Design review of a minibinder against a DUF6894 protein

The target is a DUF6894 domain-containing protein from Devosia.

Target sequence: MPKFTFETQRSDEETEPDFVTGEFDTVEHARREANQAFHEMAMDVRPSAELSTVRVTVKDDQGRIVARRVARFEAEDINP

Starting binder sequence: HVDEDVIALIKSLIAKSTNPKRRRALRQLLMQFRNAVHSIKMKAEEEGLSEEELEEALEELAEEYVEKIEEIVEEYPN

Predicted complex (target, then binder):
Amino acid sequence: MPKFTFETQRSDEETEPDFVTGEFDTVEHARREANQAFHEMAMDVRPSAELSTVRVTVKDDQGRIVARRVARFEAEDINP
Amino acid sequence: HVDEDVIALIKSLIAKSTNPKRRRALRQLLMQFRNAVHSIKMKAEEEGLSEEELEEALEELAEEYVEKIEEIVEEYPN
């Protein structure tokens, strides 16, 4: 089965990305795994005044990017 | 099914963790586990394994990953 590399990063927790590999029969299956991982990473982010980012990037065995999921979180308290 | 039990355990530990390094390691492990389960299920389909044979393979994988969970919890206490 084709091998894919998942680069994951949540900027409010770590300075460097993590890498996980997996074998999937299709790019679409790898993309579904990326969606799942992305959701799990993003669901408990607490937005703050500093921009935080969740990113999942999928590369095929040739190093080509086949998927990217990005969320950007920020919050602003407004005092009247 | 045993693979679903391990997934639920890791998710519960992530939710309870106050140490960012523990959460990060557990998220990475969760993704690794799902990838391994997917690989086993695809190979089982290709080889025509029975449901019982598949469950036995998943039980062995689960035992391996419970040990990895324990290692992460010990390395990164709350």

All structures and outcomes described here are predictions from a structural model, plausible but not confirmed by measurement.

1. Leu30Asp + Met42Trp, both in the binder's second helix, lowers computed binding. Leu30 only grazes the target's Glu40, and aspartate puts a negative charge beside that acid. Trp42 rests on target Met1 and Asp25, as methionine does. Repulsion at position 30 is a plausible cause, though the edits are not tested apart. The starting design remains the parent sequence.

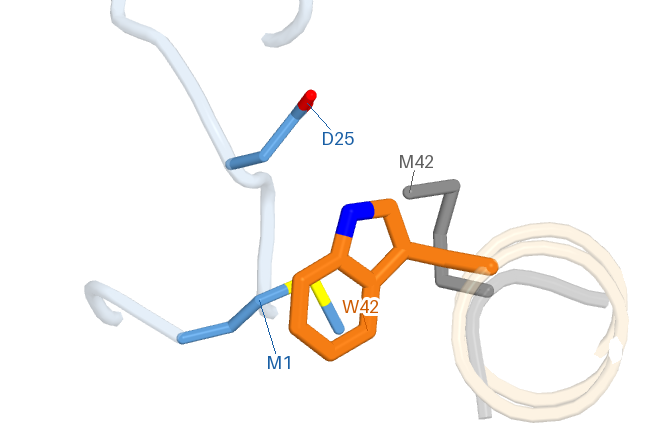
Met42Trp beside target Met1 and Asp25, with the old side chain in gray, the new one in orange and target residues in blue. Each close-up shows one of several predicted models, with close polar atoms joined by dashes; only those that persist from model to model count as bonds in the text.

2. With Arg23Gln + Arg27Gln, predicted affinity is about the same, and the parent sequence stays. Both arginines give up salt bridges to target Glu13, and Arg27 also loses one to Asp44. Gln27 instead hydrogen-bonds to the target's Arg10 and Asp44, while Gln23 makes little contact. The new bonds, and relief of repulsion from Arg10, may offset the losses.

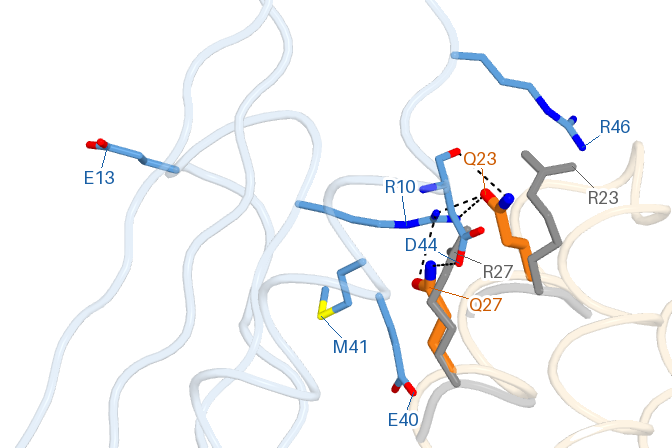
Arg23Gln + Arg27Gln with target Arg10, Glu13, Asp44 and Arg46.

3. Arg24Lys is predicted to destabilize the complex and is dropped. Lysine keeps the salt bridge to target Asp18 and adds one to Glu14, but loses arginine's hydrogen bond to the backbone of Glu16, in a target loop. Positive charge alone seems insufficient here, perhaps because arginine's broad guanidinium group can engage an acid and the backbone at once.

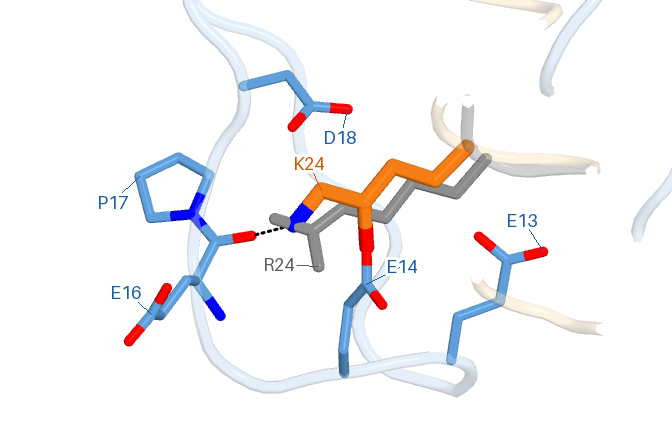
Arg24Lys near target Glu14, Glu16 and Asp18.

4. Arg34Lys + Ser39Gly is expected to be a weaker binder and is not kept. Lys34 preserves the salt bridges to Glu33 and Glu40 on the target's helix and hydrogen-bonds to its Gln36, while Ser39 has only marginal contacts to lose. These contacts do not explain the decline, although glycine may loosen the binder's helix.

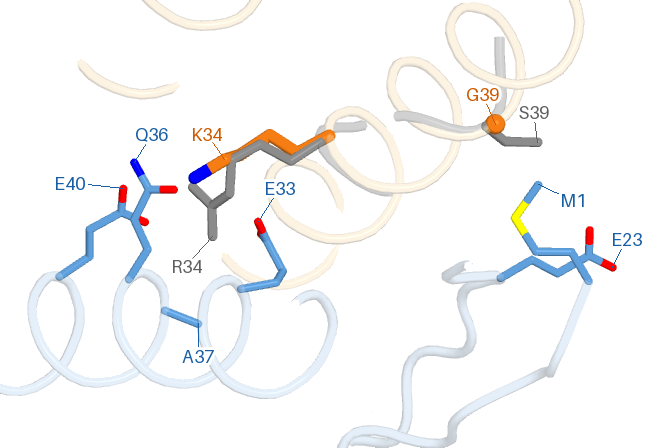
Arg34Lys + Ser39Gly with target Glu23, Glu33, Gln36 and Glu40.

5. Arg27Trp leaves computed binding essentially level, so the parent sequence is unchanged. Arginine's salt bridges to target Glu13 and Asp44 go, as does its proximity to the like charge of Arg10. The indole lies against target Glu40, Met41 and Asp44 and hydrogen-bonds to Asp44, apparently an even exchange of charge pairing for packing.

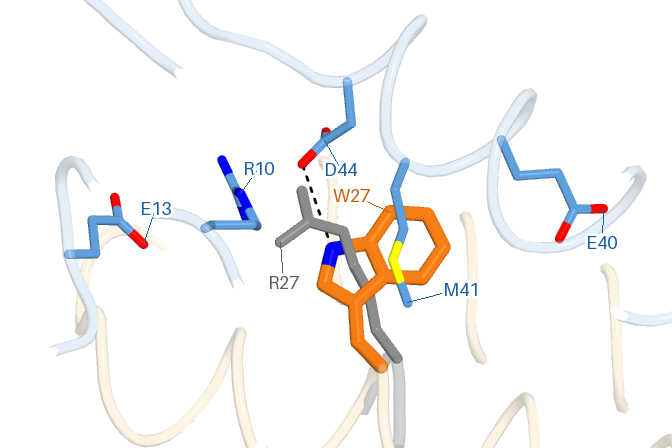
Arg27Trp among target Arg10, Glu13, Glu40, Met41 and Asp44.

6. Arg27Tyr makes little difference to predicted affinity and is not adopted. Tyrosine trades the salt bridges for packing against target Glu40, Met41 and Asp44, with hydrogen bonds to Asp44 and the Glu40 backbone. In this parent sequence, position 27 appears to accept quite different side chains that can reach Asp44.

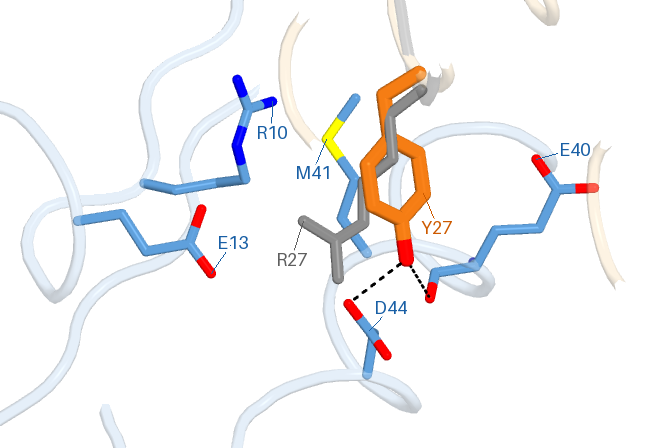
Arg27Tyr alongside target Glu40, Met41 and Asp44.

7. Gln28Lys increases predicted affinity, and this variant becomes the parent sequence. Lysine lies against Asp18 and Val20 on a target strand, as glutamine does, but lacks the hydrogen bond to the Phe19 backbone. The contacts alone do not account for the gain. A positive charge may suit this acidic region, though no new salt bridge is modelled.

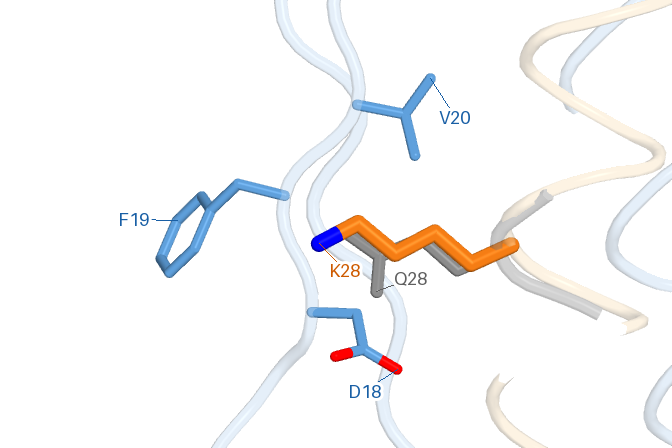
Gln28Lys next to target Asp18, Phe19 and Val20.

8. Computed binding goes down sharply with Lys28Ser + Ser39Asp, and both edits are discarded. Ser28 hydrogen-bonds to target Asp18 but loses lysine's packing on Asp18 and Val20. Asp39 brings a negative charge close to target Glu23. Each edit makes the binder more negative opposite an acidic surface, so both may contribute.

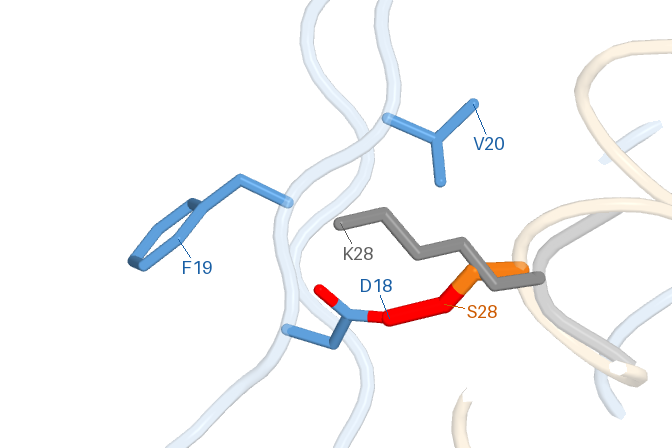
Lys28Ser with target Asp18, Phe19 and Val20.

9. Ile14Met + Met31Asp is predicted to destabilize the complex greatly and is rejected. Position 14, in the binder's first helix, only brushes target Asp44 with either side chain. Met31 covers target Phe6, Thr8, Val20, Glu33 and Ala37, whereas Asp31 keeps only the Val20 packing and sits near the like charge of Glu33. A carboxylate on this largely nonpolar patch is the likelier cause.

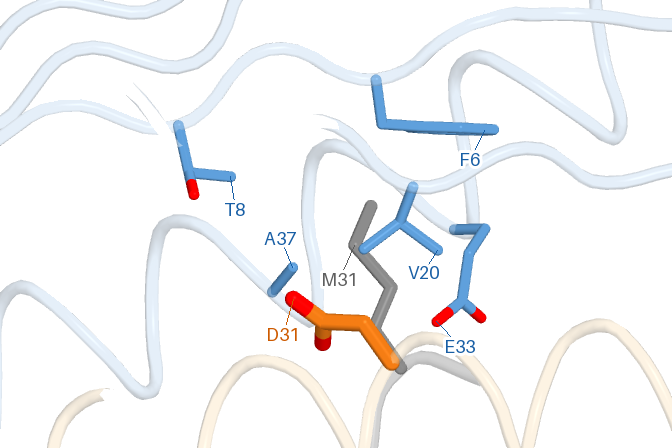
Met31Asp among target Phe6, Thr8, Val20, Glu33 and Ala37.

10. Arg24Met + Lys28Gln is expected to be a far weaker binder and is set aside. The model cannot place this variant reliably, so its new contacts are unknown. Methionine cannot reproduce Arg24's salt bridges to target Glu14 and Asp18 or its bond to the Glu16 backbone, and Gln28 reverses an earlier favorable edit.

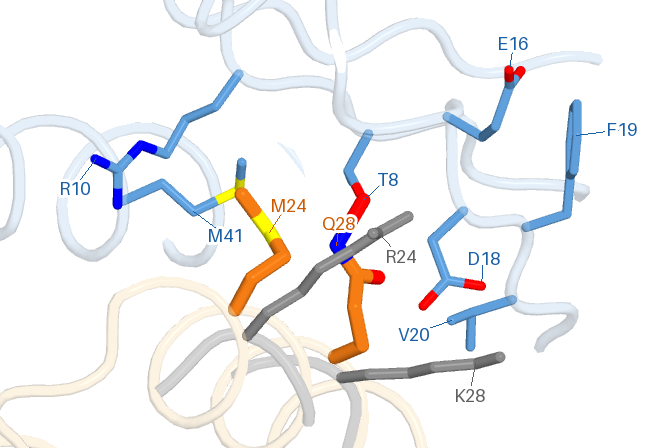
Arg24Met + Lys28Gln with target Glu16, Asp18, Phe19 and Val20.

11. Predicted affinity decreases with Arg34Tyr, so arginine stays. Arg34 bridges target Glu33 and Glu40 and leans on Gln36. Tyrosine instead packs against target Phe24 and Glu33, hydrogen-bonding to the latter, and the binder docks differently. The paired salt bridges may help set its orientation.

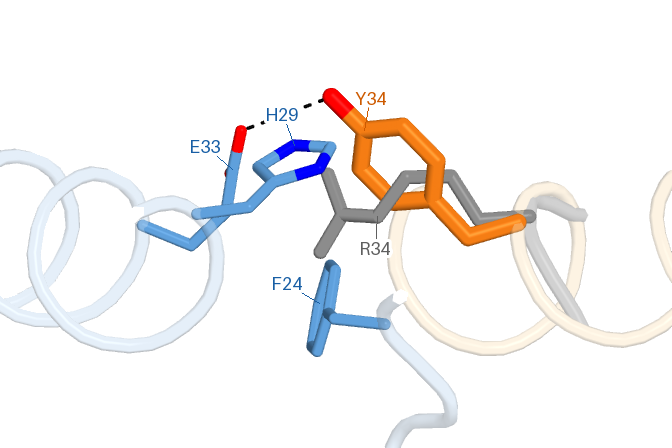
Arg34Tyr near target Phe24, His29 and Glu33, with the old binder laid onto the new pose.

12. Arg27Trp + Asn35Thr is predicted to stabilize the complex, and both edits enter the parent sequence. Trp27 packs against target Arg10, Glu40, Met41 and Asp44, replacing arginine's salt bridges with a hydrogen bond to Asp44. Thr35 stays on target Gly22 and Phe24 but loses asparagine's bond to the Thr21 backbone. Arg27Trp alone is neutral in variant 5, which lacks Lys28, so the gain could come from Thr35 or from the combination.

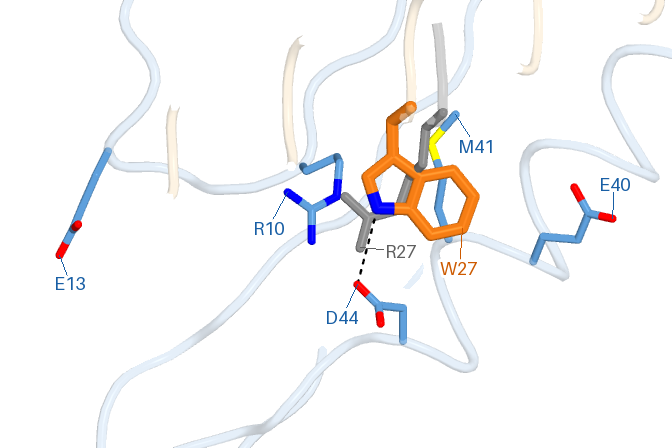
Arg27Trp beside target Arg10, Glu40, Met41 and Asp44.

13. Arg23Tyr + Arg24Met sends computed binding far down and is not retained. No dependable binding arrangement emerges. In the parent sequence, Arg23 pairs with target Asp44, and Arg24 with target Asp18 and the Glu16 backbone. Sharing Arg24Met with variant 10 casts suspicion on that edit, though neither variant isolates it.

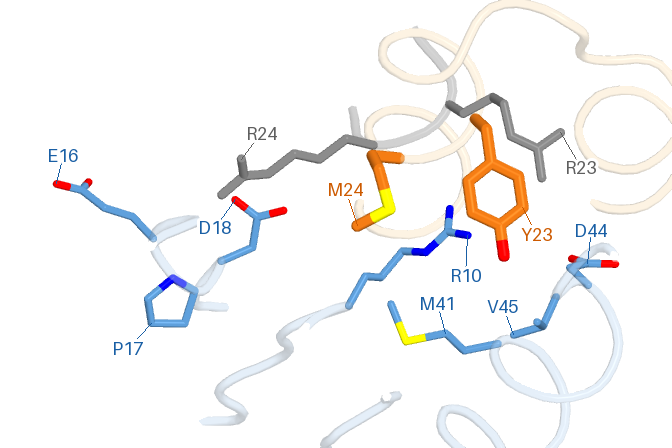
Arg23Tyr + Arg24Met with target Arg10, Glu16, Asp18 and Asp44.

14. For Arg24Gly + Gln32Val, predicted affinity decreases steeply, and the parent sequence stands. Val32 rests on target Val20 just as glutamine does. Gly24 loses the bonds to target Asp18 and Glu16 and scarcely reaches the surface. That loss, perhaps compounded by glycine's poor helix propensity, is the more probable explanation.

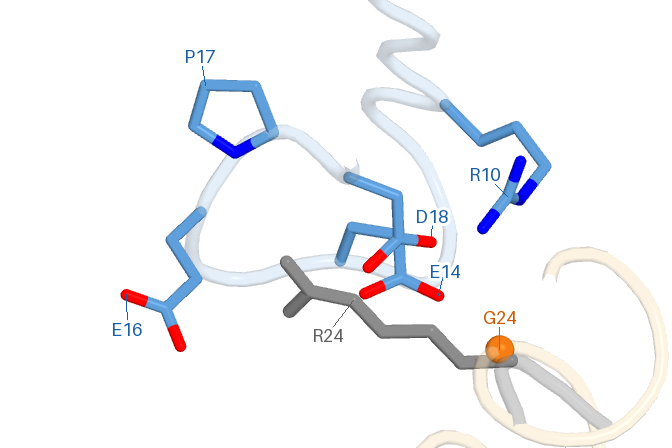
Arg24Gly near target Glu14, Glu16 and Asp18.

15. Arg23Met + Arg24Glu is expected to bind much more weakly and is dropped. Met23 exchanges the salt bridge to target Asp44 for packing on target Arg46. Glu24 makes only glancing contacts and carries the same charge as target Asp18, arginine's former partner. The binder's Trp27 also loses its hydrogen bond to Asp44, so several losses may add up.

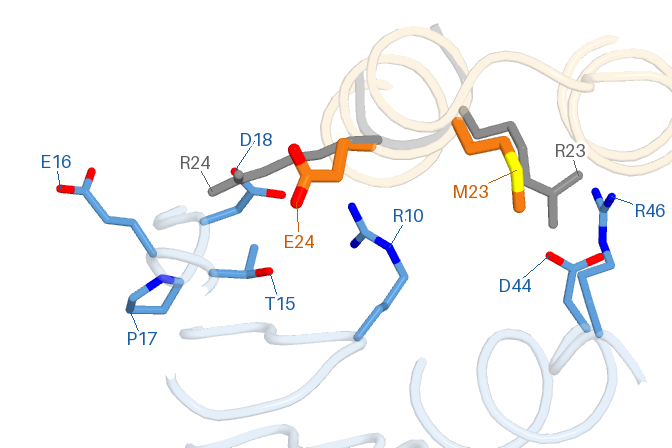
Arg23Met + Arg24Glu with target Arg10, Asp18, Asp44 and Arg46.

16. With Met31Leu + Thr35Val, computed binding goes up, and the pair is carried forward. Leu31 keeps methionine's contacts with target Phe6 and Val20, though not Ala37. Val35 sits on target Gly22 and Phe24 like threonine, with a methyl in place of the hydroxyl. Neither gains a partner, so the benefit may lie in a closer match to nonpolar surface, from either edit or both.

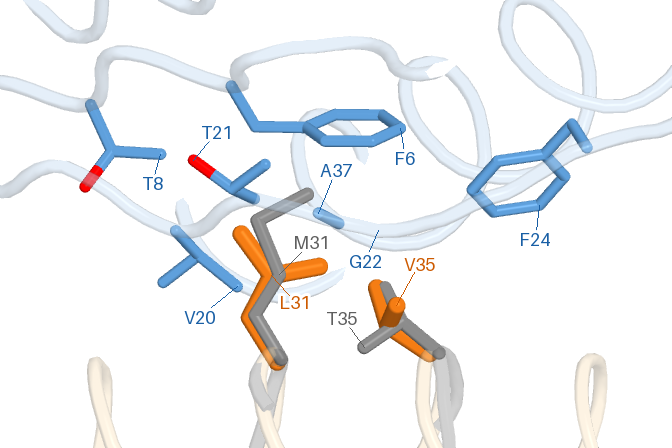
Met31Leu + Thr35Val against target Phe6, Val20, Gly22, Phe24 and Ala37.

17. Arg24Asp + Trp27Lys is predicted to destabilize the complex severely and is rejected. Asp24 forms a salt bridge to target Arg10 but abandons Asp18 and the Glu16 backbone. Lys27 pairs with target Asp44, yet loses much of the indole's packing and sits near Arg10's positive charge. The new salt bridges apparently cannot make up for what they replace.

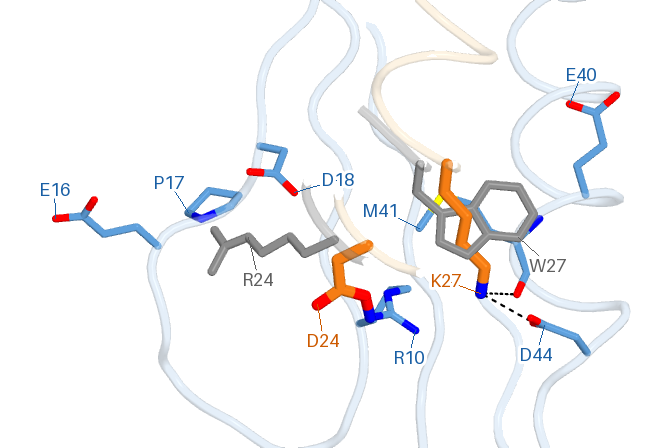
Arg24Asp + Trp27Lys with target Arg10, Asp18, Met41 and Asp44.

18. Trp27Tyr decreases predicted affinity, so tryptophan remains. Tyrosine touches the same target residues, Arg10, Glu40, Met41 and Asp44, and keeps the hydrogen bond to Asp44. The contacts offer no clear reason. Since the two rings fare alike in variants 5 and 6, any advantage of the larger one seems to depend on the surrounding sequence.

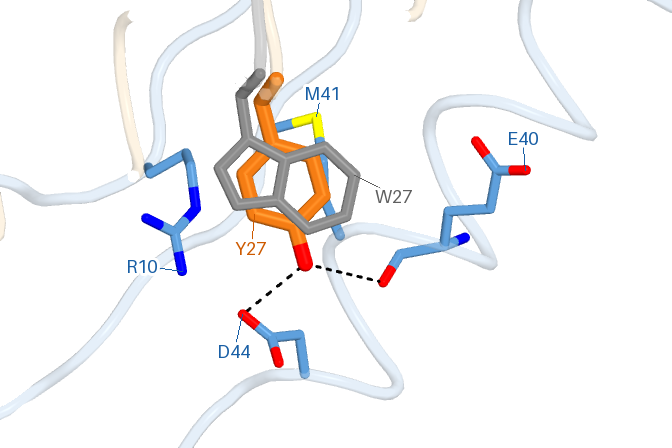
Trp27Tyr among target Arg10, Glu40, Met41 and Asp44.

19. Lys28Arg + Arg34Tyr brings a large drop in computed binding and is not kept. Arg28 preserves lysine's charge and its contact with target Asp18. Tyr34 replaces the salt bridge to target Glu40 with a hydrogen bond and leaves Gln36. Arg34Tyr is unfavorable alone in variant 11 and probably contributes here, but a cost from Arg28 cannot be excluded.

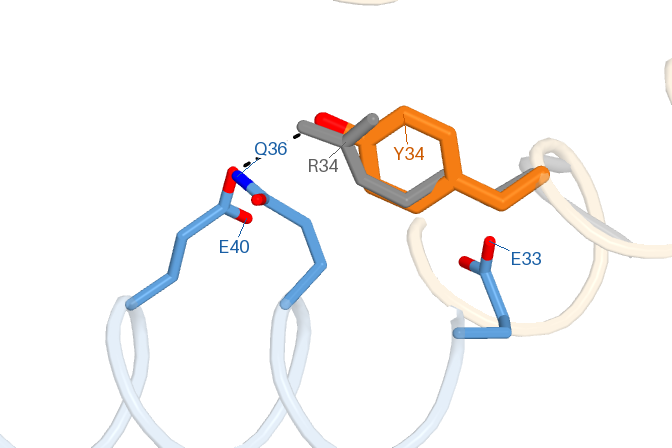
Arg34Tyr beside target Glu33, Gln36 and Glu40.

The best design is variant 16, which differs from the start by Arg27Trp + Gln28Lys + Met31Leu + Asn35Val and is expected to be a much stronger binder.

Final binder sequence: HVDEDVIALIKSLIAKSTNPKRRRALWKLLLQFRVAVHSIKMKAEEEGLSEEELEEALEELAEEYVEKIEEIVEEYPN

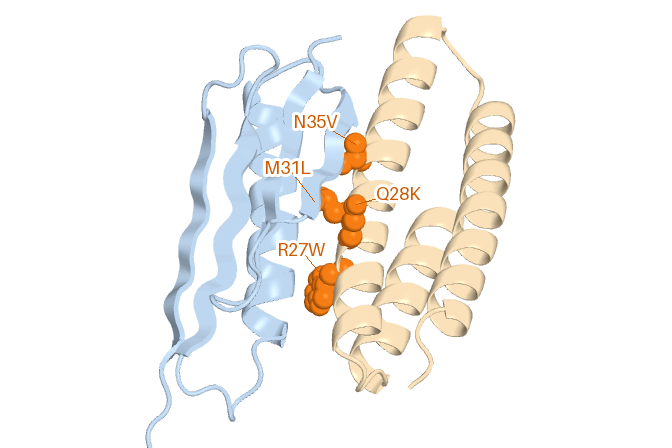
The final complex, with the target in pale blue, the binder in pale orange and side chains that differ from the start as orange spheres.

The predictions favor a binder whose second helix presents a nonpolar center flanked by positive charges. In the center, binder Leu31 covers target Phe6 and Val20, and binder Val35 covers target Gly22 and Phe24. At position 27, tryptophan is preferred over tyrosine in the final sequence, lying along the target's helix and hydrogen-bonding to its Asp44.

Around that center, the model favors arginine at binder position 24, where it holds target Asp18 and the Glu16 backbone. Every variant that replaces it fares worse, even with lysine. Lysine suits position 28, beside target Asp18, and arginine suits position 34, paired with target Glu40. Binder Lys11 and Arg23 add salt bridges to target Glu40 and Asp44, and binder His38 and Met42 extend the packing toward target Phe24 and Met1, though their individual contributions are untested.

The predictions argue against tyrosine at position 34 and against acidic residues at 24, 30, 31 and 39, all of which face target acids. Glycine in the second helix also looks unfavorable. The evidence on acids and glycine comes only from paired edits, so it is less certain.